Interviewer: What surface of the target does the binder cover?

Designer: It covers a patch of a YCII-related domain-containing protein from Pseudomonadota, where strands and helices form a largely hydrophobic hollow beside an arginine-bearing loop. The structures and outcomes here are all computed predictions, not measurements.

Interviewer: The target sequence is: MFLVDMNFVDLEKITPELTEQHKCYLAKQYEANTLMFGGRKVPRTGGILISMHDNEQQIKEVLASDPFVQSGAVTYTITEFVPVMASRDYAHLLA

The starting design, a 90-residue minibinder, is: SNLRGIARRIQELVRSKISDEVLRVLARAQDKIVRIVEEANDNTDEDDFEEMLEIAEDAYEELEERGASAEEIETVRKALDILIAIIFAF

Modelled complex:
Amino acid sequence: MFLVDMNFVDLEKITPELTEQHKCYLAKQYEANTLMFGGRKVPRTGGILISMHDNEQQIKEVLASDPFVQSGAVTYTITEFVPVMASRDYAHLLA
Amino acid sequence: SNLRGIARRIQELVRSKISDEVLRVLARAQDKIVRIVEEANDNTDEDDFEEMLEIAEDAYEELEERGASAEEIETVRKALDILIAIIFAF
């Protein structure tokens, strides 16, 4: 499982048009299950995305197609982790 | 909040392009927009988005009434667009 931590770095590039393209990109990823879920950080420095993929190269290819990444409006880091314990409602994520 | 810091960074990006009077109108509009996010406890929705667009429109009307140039109004429009886009990104 991957945690992707995105940060805004070039504010001038965050236009309404680019942001709509990014949102459409995310919607396609959630529809395809390439991303599991995500949201806005608090404080609003960027976003967090969660992926169930087993291959780091696959998540990097997905992120390379993000308009925010392609434009340089955001940077990101990737952390891989193994789910070890979960509540009853999320126990199916443990494999 | 980090949004107040982002608002100040946006002000600095445009400060040389607009008068101090126009900058104060921008700053007041940004403050109203950021308060909506703070009052929603960062859980903003579509109604909040529409309210932010109304705040932006009120700012443009005020700038027209004050005789701001078309270039200054466009500068403020871009600045507010960036802030609102940041709020609703992700």

How do they meet?

Designer: The binder's fourth helix and tail lie across the hollow, around the target's Phe8, Ile14 and Phe68. Its first helix and Asp42 reach the loop carrying the target's Arg44.

Interviewer: Would Ala89Asp make the binder a stronger or a weaker candidate?

Designer: Weaker, the prediction suggests. Ala89, in the tail, rests against the target's Phe8 and Phe68. Aspartate keeps those contacts and a backbone hydrogen bond to target Arg40, and also reaches target Thr19. Placing a charge against two aromatic rings probably costs more than that extra contact returns.

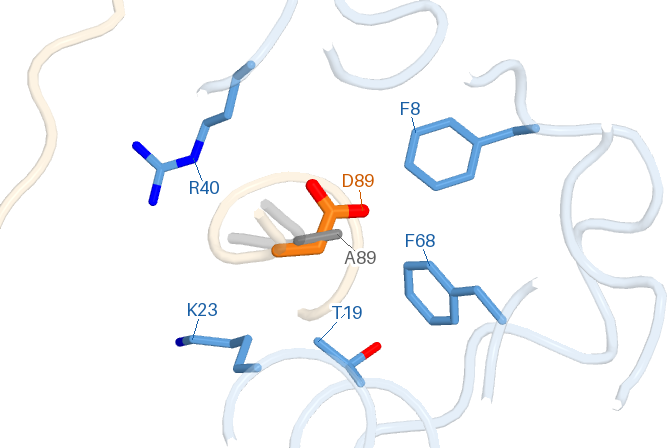
Ala89Asp, with the old side chain gray, the new one orange, and target residues including Phe8, Thr19 and Phe68 blue. The close-ups each come from a single predicted structure, whose polar contacts are dashed; the description keeps to bonds found in a majority of the models.

Interviewer: Is the Ile86Leu variant predicted to be the better binder?

Designer: Yes, predicted better, and it becomes the best design so far. Both side chains reach from the fourth helix to the target's Phe8 and Ile14, so the contacts alone don't explain the gain. Leucine branches farther from the backbone, which may suit both the helix and this hydrophobic surface.

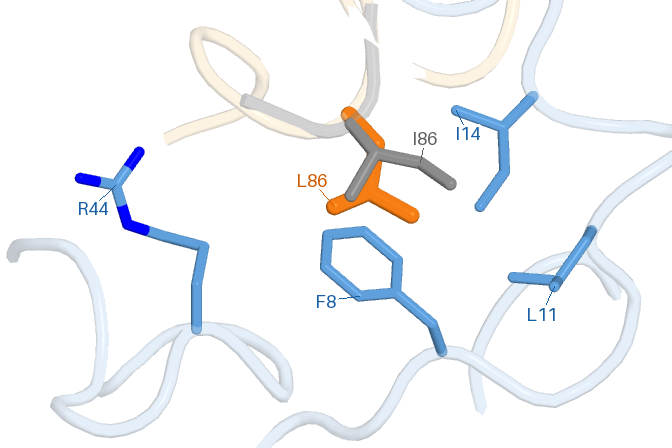
Ile86Leu beside the target's Phe8, Leu11, Ile14 and Arg44.

Interviewer: Is Phe90Trp harmful or helpful?

Designer: Very harmful, as modelled. The binder's terminal Phe90 sits among the target's Met6, Phe8, His22, Arg40, Gly46, Gly47 and Phe68. Tryptophan retains them all, touches target Gly39, and adds hydrogen bonds to target Arg40 and Gly46. Those gains don't account for the drop, though the larger ring may crowd the hollow.

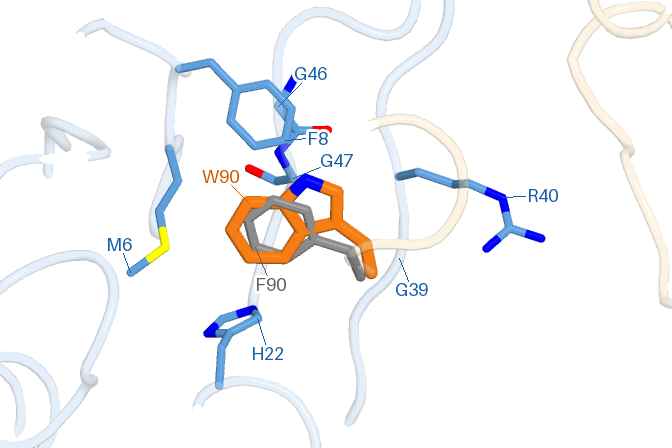
Phe90Trp among target residues including Met6, His22, Gly39 and Gly46.

Interviewer: Does predicted binding get worse or better with Ala89Leu?

Designer: Much worse, most likely. Where alanine fits against the target's Phe8 and Phe68, leucine leaves the binder without a reliable placement. Since aspartate also loses here, I infer that space is tight, even for a hydrophobic side chain.

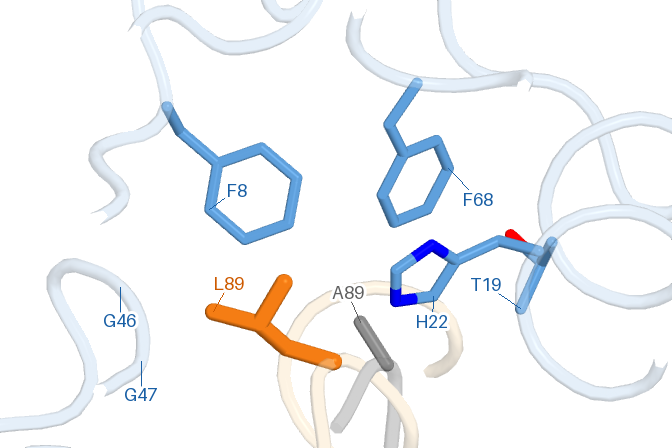
Ala89Leu near the target's Phe8, Thr19, His22 and Phe68.

Interviewer: Would Leu86Asn give a stronger or a weaker candidate?

Designer: Far weaker, by prediction. Asparagine gives up leucine's contacts with the target's Phe8 and Ile14 and hydrogen-bonds to target Arg44 instead. The binder shifts, losing its contacts with the target's Leu11, Glu12 and Val42. Polar bonds seem a poor exchange for hydrophobic packing here.

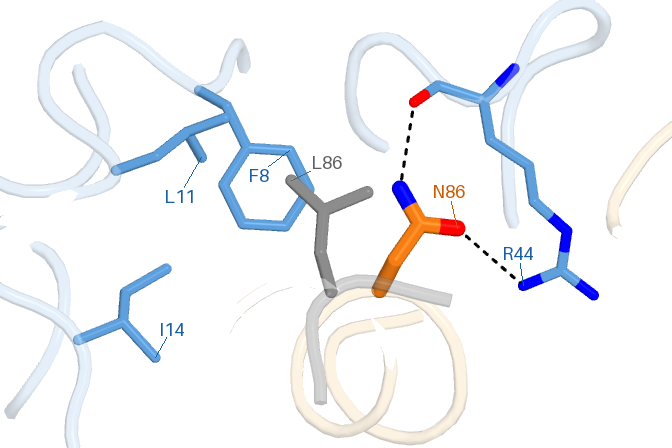
Leu86Asn with the target's Phe8, Leu11, Ile14 and Arg44.

Interviewer: Is Leu86Arg predicted to make a better binder?

Designer: No, predicted far worse. Arginine still touches the target's Phe8 and bonds to the backbone of target Arg44, but loses target Ile14. The binder shifts again, bringing its Glu46 near both an attractive Lys23 and a repulsive Glu20 on the target. A long, charged side chain appears ill suited to leucine's oily site.

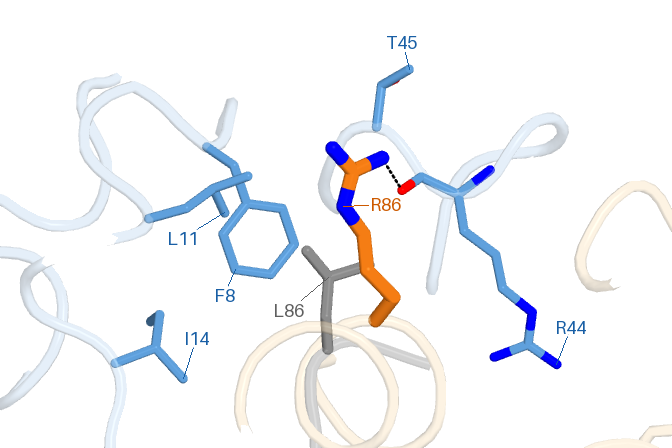
Leu86Arg beside the target's Phe8, Ile14, Arg44 and Thr45.

Interviewer: Does Ile87Thr harm or help?

Designer: It is predicted to do considerable harm. Either residue at this fourth-helix position makes a backbone hydrogen bond to the target's Arg44, and the binder's Leu86 now adds another, so the contacts leave the loss unexplained. Threonine may support the helix or the binder's own core less well.

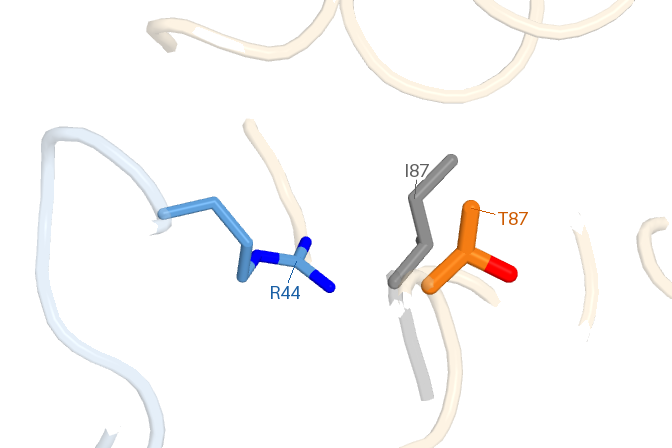
Ile87Thr next to the target's Arg44.

Interviewer: Would the Leu86Phe variant be stronger or weaker?

Designer: Much weaker, it seems from the prediction. The ring keeps the target's Phe8 but trades its Ile14 for Leu11 and Arg44. Hydrophobicity alone is apparently not enough, and a flat, rigid ring may fit less well than leucine's branched tip.

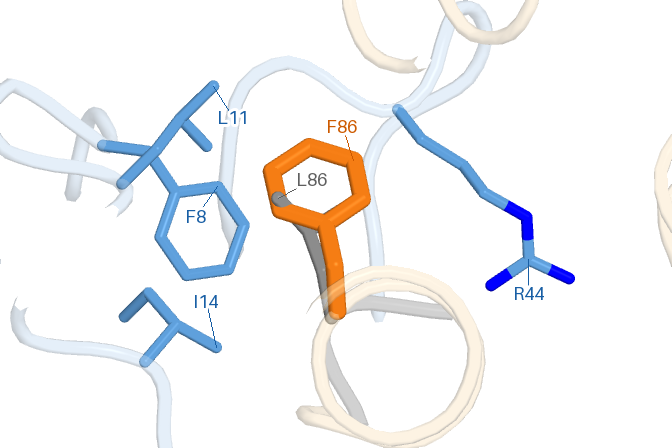
Leu86Phe among the target's Phe8, Leu11, Ile14 and Arg44.

Interviewer: Is a variant combining Ile82Gln, Leu86Ile and Phe90Trp predicted to bind better?

Designer: No, predicted far worse. In the fourth helix, Gln82 replaces packing against the target's Leu11 and Ile14 with hydrogen bonds to their backbones. Binder positions 86 and 90 keep their neighbors, but both now carry residues that rank lower in single comparisons, so glutamine's own effect can't be separated.

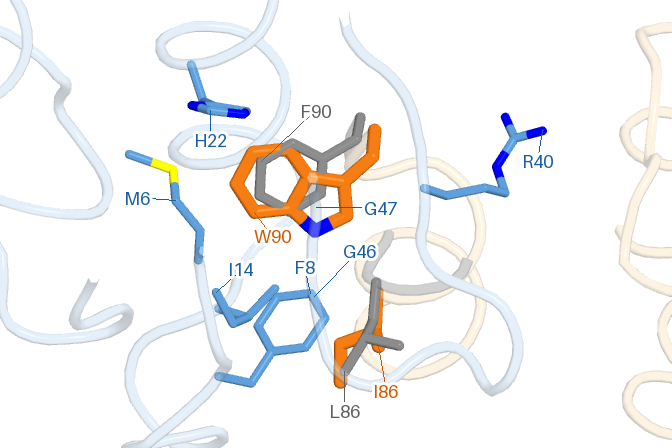
Phe90Trp and Leu86Ile with target residues including Phe8, Ile14 and His22.

Interviewer: Is Phe90Ser harmful or helpful?

Designer: Severely harmful, according to the prediction. No dependable bound arrangement emerges. Serine is small and polar, and presumably cannot replace a ring that spans the hollow between the target's Met6, His22 and Phe68.

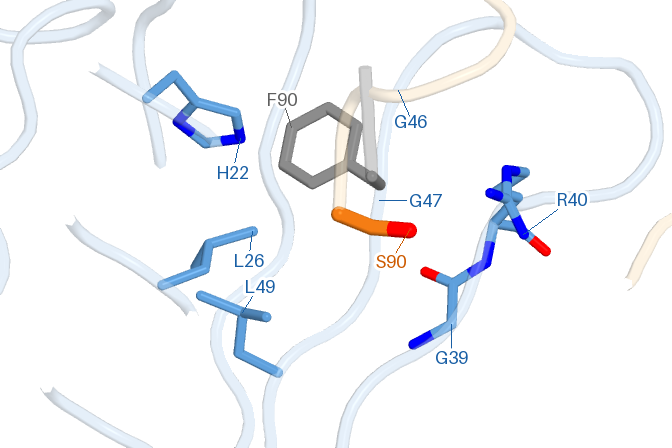
Phe90Ser near the target's His22, Leu26, Arg40 and Gly47.

Interviewer: Can you tell me whether expected binding gets worse or better with Leu86Asp?

Designer: Worse, most likely. Aspartate abandons the target's Phe8 and Ile14 for a salt bridge with its Arg44, and the binder slips away from target Leu11, Glu12 and Val42. That charge pairing may be why the penalty is milder than with asparagine or arginine. Leucine stays.

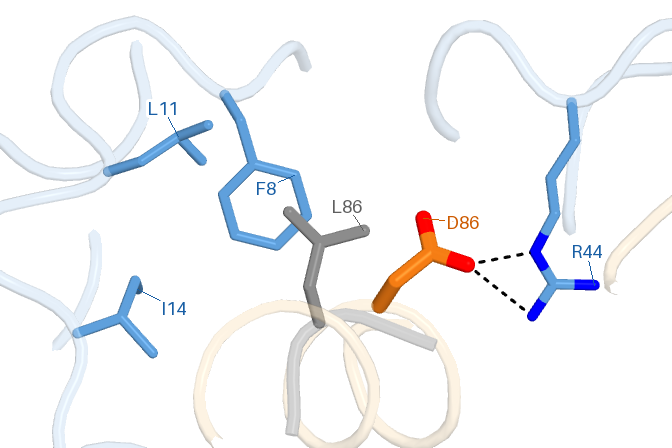
Leu86Asp beside the target's Phe8, Leu11, Ile14 and Arg44.

Interviewer: Would Ala85Tyr make a stronger or a weaker candidate?

Designer: Stronger, as modelled, so it joins Leu86 in the best design so far. Alanine, on the fourth helix, touches only the target's Thr19, while tyrosine also covers target Pro16. Aromatic rings often stack well against proline, which may be the benefit. The binder's Thr44 and Phe90 also gain backbone hydrogen bonds to target Arg40.

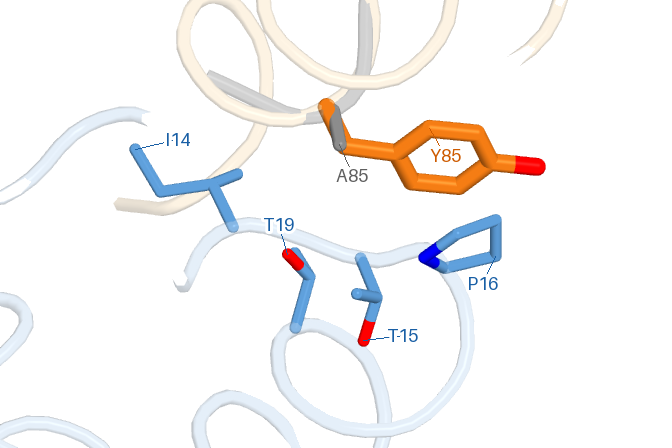
Ala85Tyr alongside the target's Ile14, Thr15, Pro16 and Thr19.

Interviewer: Are Asp81Glu, Leu86Phe and Phe90Val together predicted to be better?

Designer: No, predicted worse. Glu81 meets the target's Pro16 as aspartate does, and Phe86 adds target Leu11 and Arg44. Valine, however, keeps only target Arg40 from Phe90's surroundings. Emptying the hollow is a plausible cost, but this trial isolates no substitution, and it is unclear why the drop is smaller than for Leu86Phe alone.

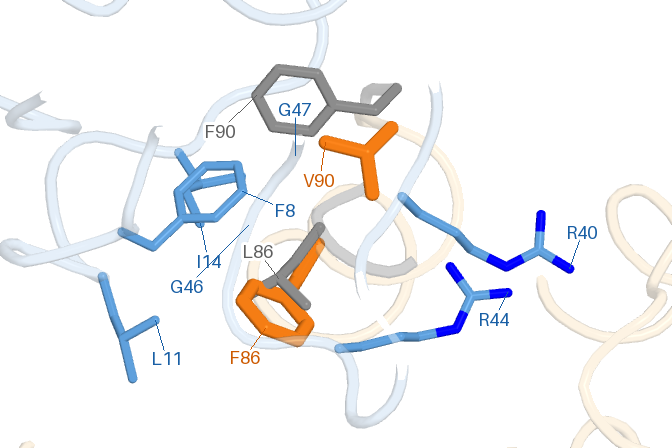
Phe90Val and Leu86Phe with target residues including Phe8, Ile14, Arg40 and Arg44.

Interviewer: Is the combination of Leu13Asn, Tyr85Gln and Leu86Gln harmful or helpful?

Designer: Very harmful in the prediction, which gives no trustworthy complex. The binder's Leu13 normally lies against target Glu12, Tyr85 against target Pro16 and Thr19, and Leu86 against target Phe8 and Ile14. Turning all three into polar amides probably removes too much packing, though their separate shares are unknown.

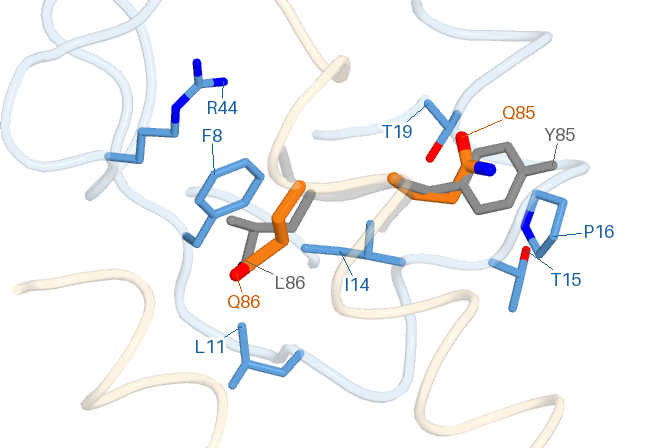
Leu86Gln and Tyr85Gln near the target's Phe8, Ile14, Pro16 and Thr19.

Interviewer: Does predicted binding get worse or better with Asn2Gly, Leu3Asn and Asn43Arg?

Designer: Better, most likely, and all three enter the best design so far. At the start of the first helix, Asn2 lies against the target's Pro43 and Thr45, whereas glycine only grazes that proline. Asn3 exchanges leucine's packing against target Arg44 for a hydrogen bond to its backbone and contact with target Pro43. Binder position 43, in a loop, has no lasting contact either way.

Elsewhere, the binder's Ile6 and Leu86 gain target Arg44, and its Ile82 gains target Ile14. The binder may settle more snugly, but no single substitution can take the credit.

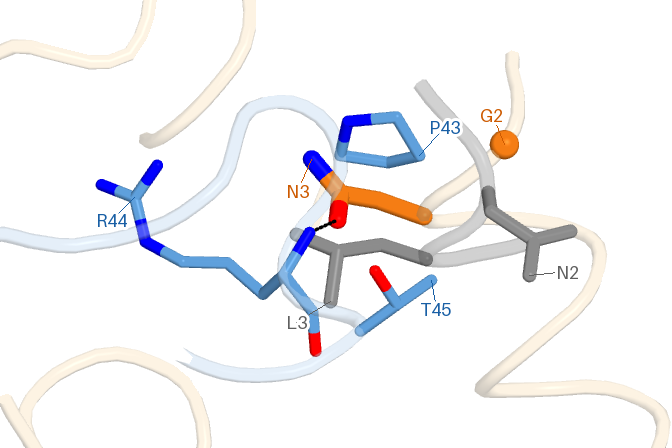
Leu3Asn and Asn2Gly beside the target's Pro43, Arg44 and Thr45.

Interviewer: On this background, would Phe90Ser be stronger or weaker?

Designer: Far weaker again, by prediction. This time the binder finds a placement, but serine offers just a hydrogen bond to the target's His22 in place of the ring's extensive packing. The binder's Leu86 also loses target Ile14. Improvements elsewhere don't seem to compensate for a vacant hollow.

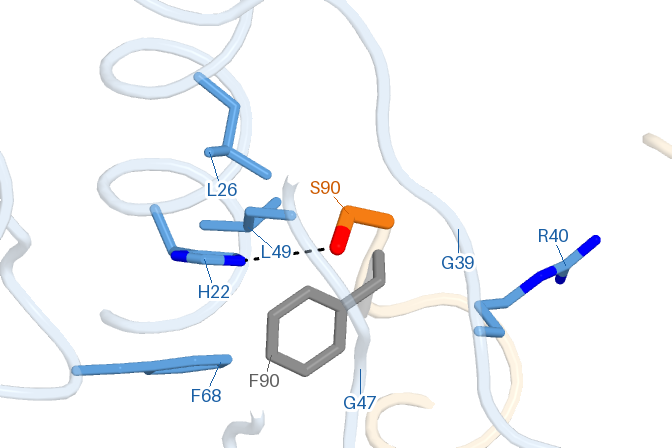
Phe90Ser with the target's His22, Arg40, Leu49 and Phe68.

Interviewer: Is the Asn3Phe variant predicted to be the better binder?

Designer: No, predicted far worse. Phenylalanine leans on the target's Arg44 but loses asparagine's bond to that backbone and its contact with target Pro43. Target Arg44 also loses a salt bridge with the binder's Asp42 and a hydrogen bond with the binder's Thr44. The bulky ring may disrupt this polar network.

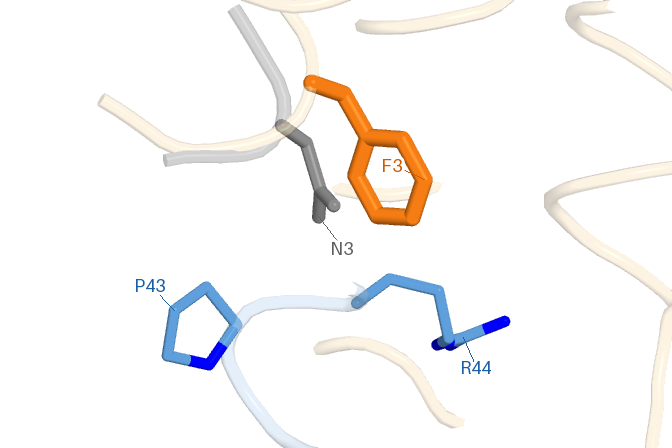
Asn3Phe next to the target's Pro43 and Arg44.

Interviewer: Is Tyr85Pro harmful or helpful?

Designer: Highly harmful, as computed. Proline still touches the target's Pro16 and Thr19, but the binder's Asn3, Leu86 and Ala89 lose target Pro43, Ile14 and Phe8, respectively. Lacking a backbone amide hydrogen, proline probably distorts the fourth helix and displaces its neighbors.

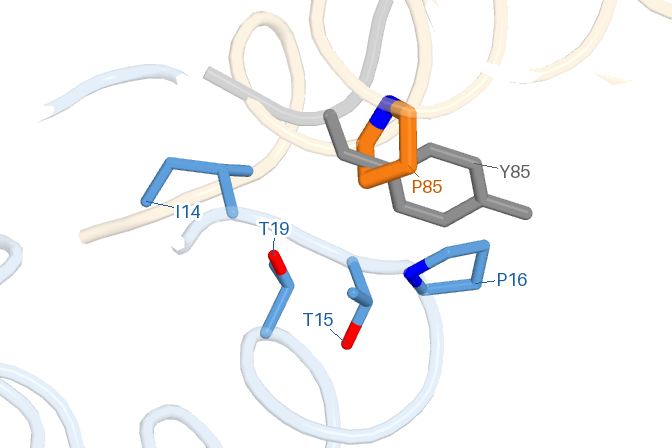
Tyr85Pro alongside the target's Ile14, Thr15, Pro16 and Thr19.

Interviewer: Which design comes out best overall?

Designer: The one carrying Asn2Gly, Leu3Asn, Asn43Arg, Ala85Tyr and Ile86Leu. It ranks far above the start, with a confidently predicted interface.

Its sequence is: SGNRGIARRIQELVRSKISDEVLRVLARAQDKIVRIVEEANDRTDEDDFEEMLEIAEDAYEELEERGASAEEIETVRKALDILIYLIFAF

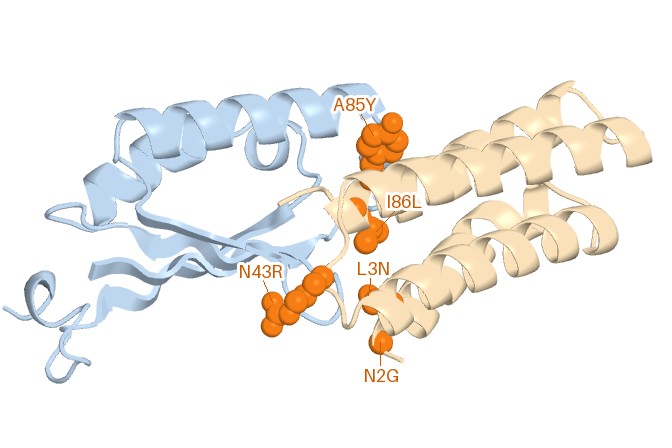
The whole final complex, with the target pale blue, the binder pale orange, and side chains that differ from the start as orange spheres.

Interviewer: What does this target want from a binder?

Designer: The predictions favor closely sized hydrophobic side chains on the fourth helix and tail: Phe90 in the hollow, a small Ala89 beside it, Leu86 against the target's Phe8 and Ile14, and Tyr85 over its Pro16 and Thr19. They also favor keeping the binder's Ile87. Around the target's Arg44, the preferred design supplies polar partners through Asn3, Asp42 and Thr44.

On the binder, the predictions argue against enlarging Ala89, enlarging or shrinking Phe90, and putting polar, charged or aromatic residues at 86, phenylalanine at 3 or proline at 85. Extra hydrogen bonds are not expected to repay lost packing in the hollow.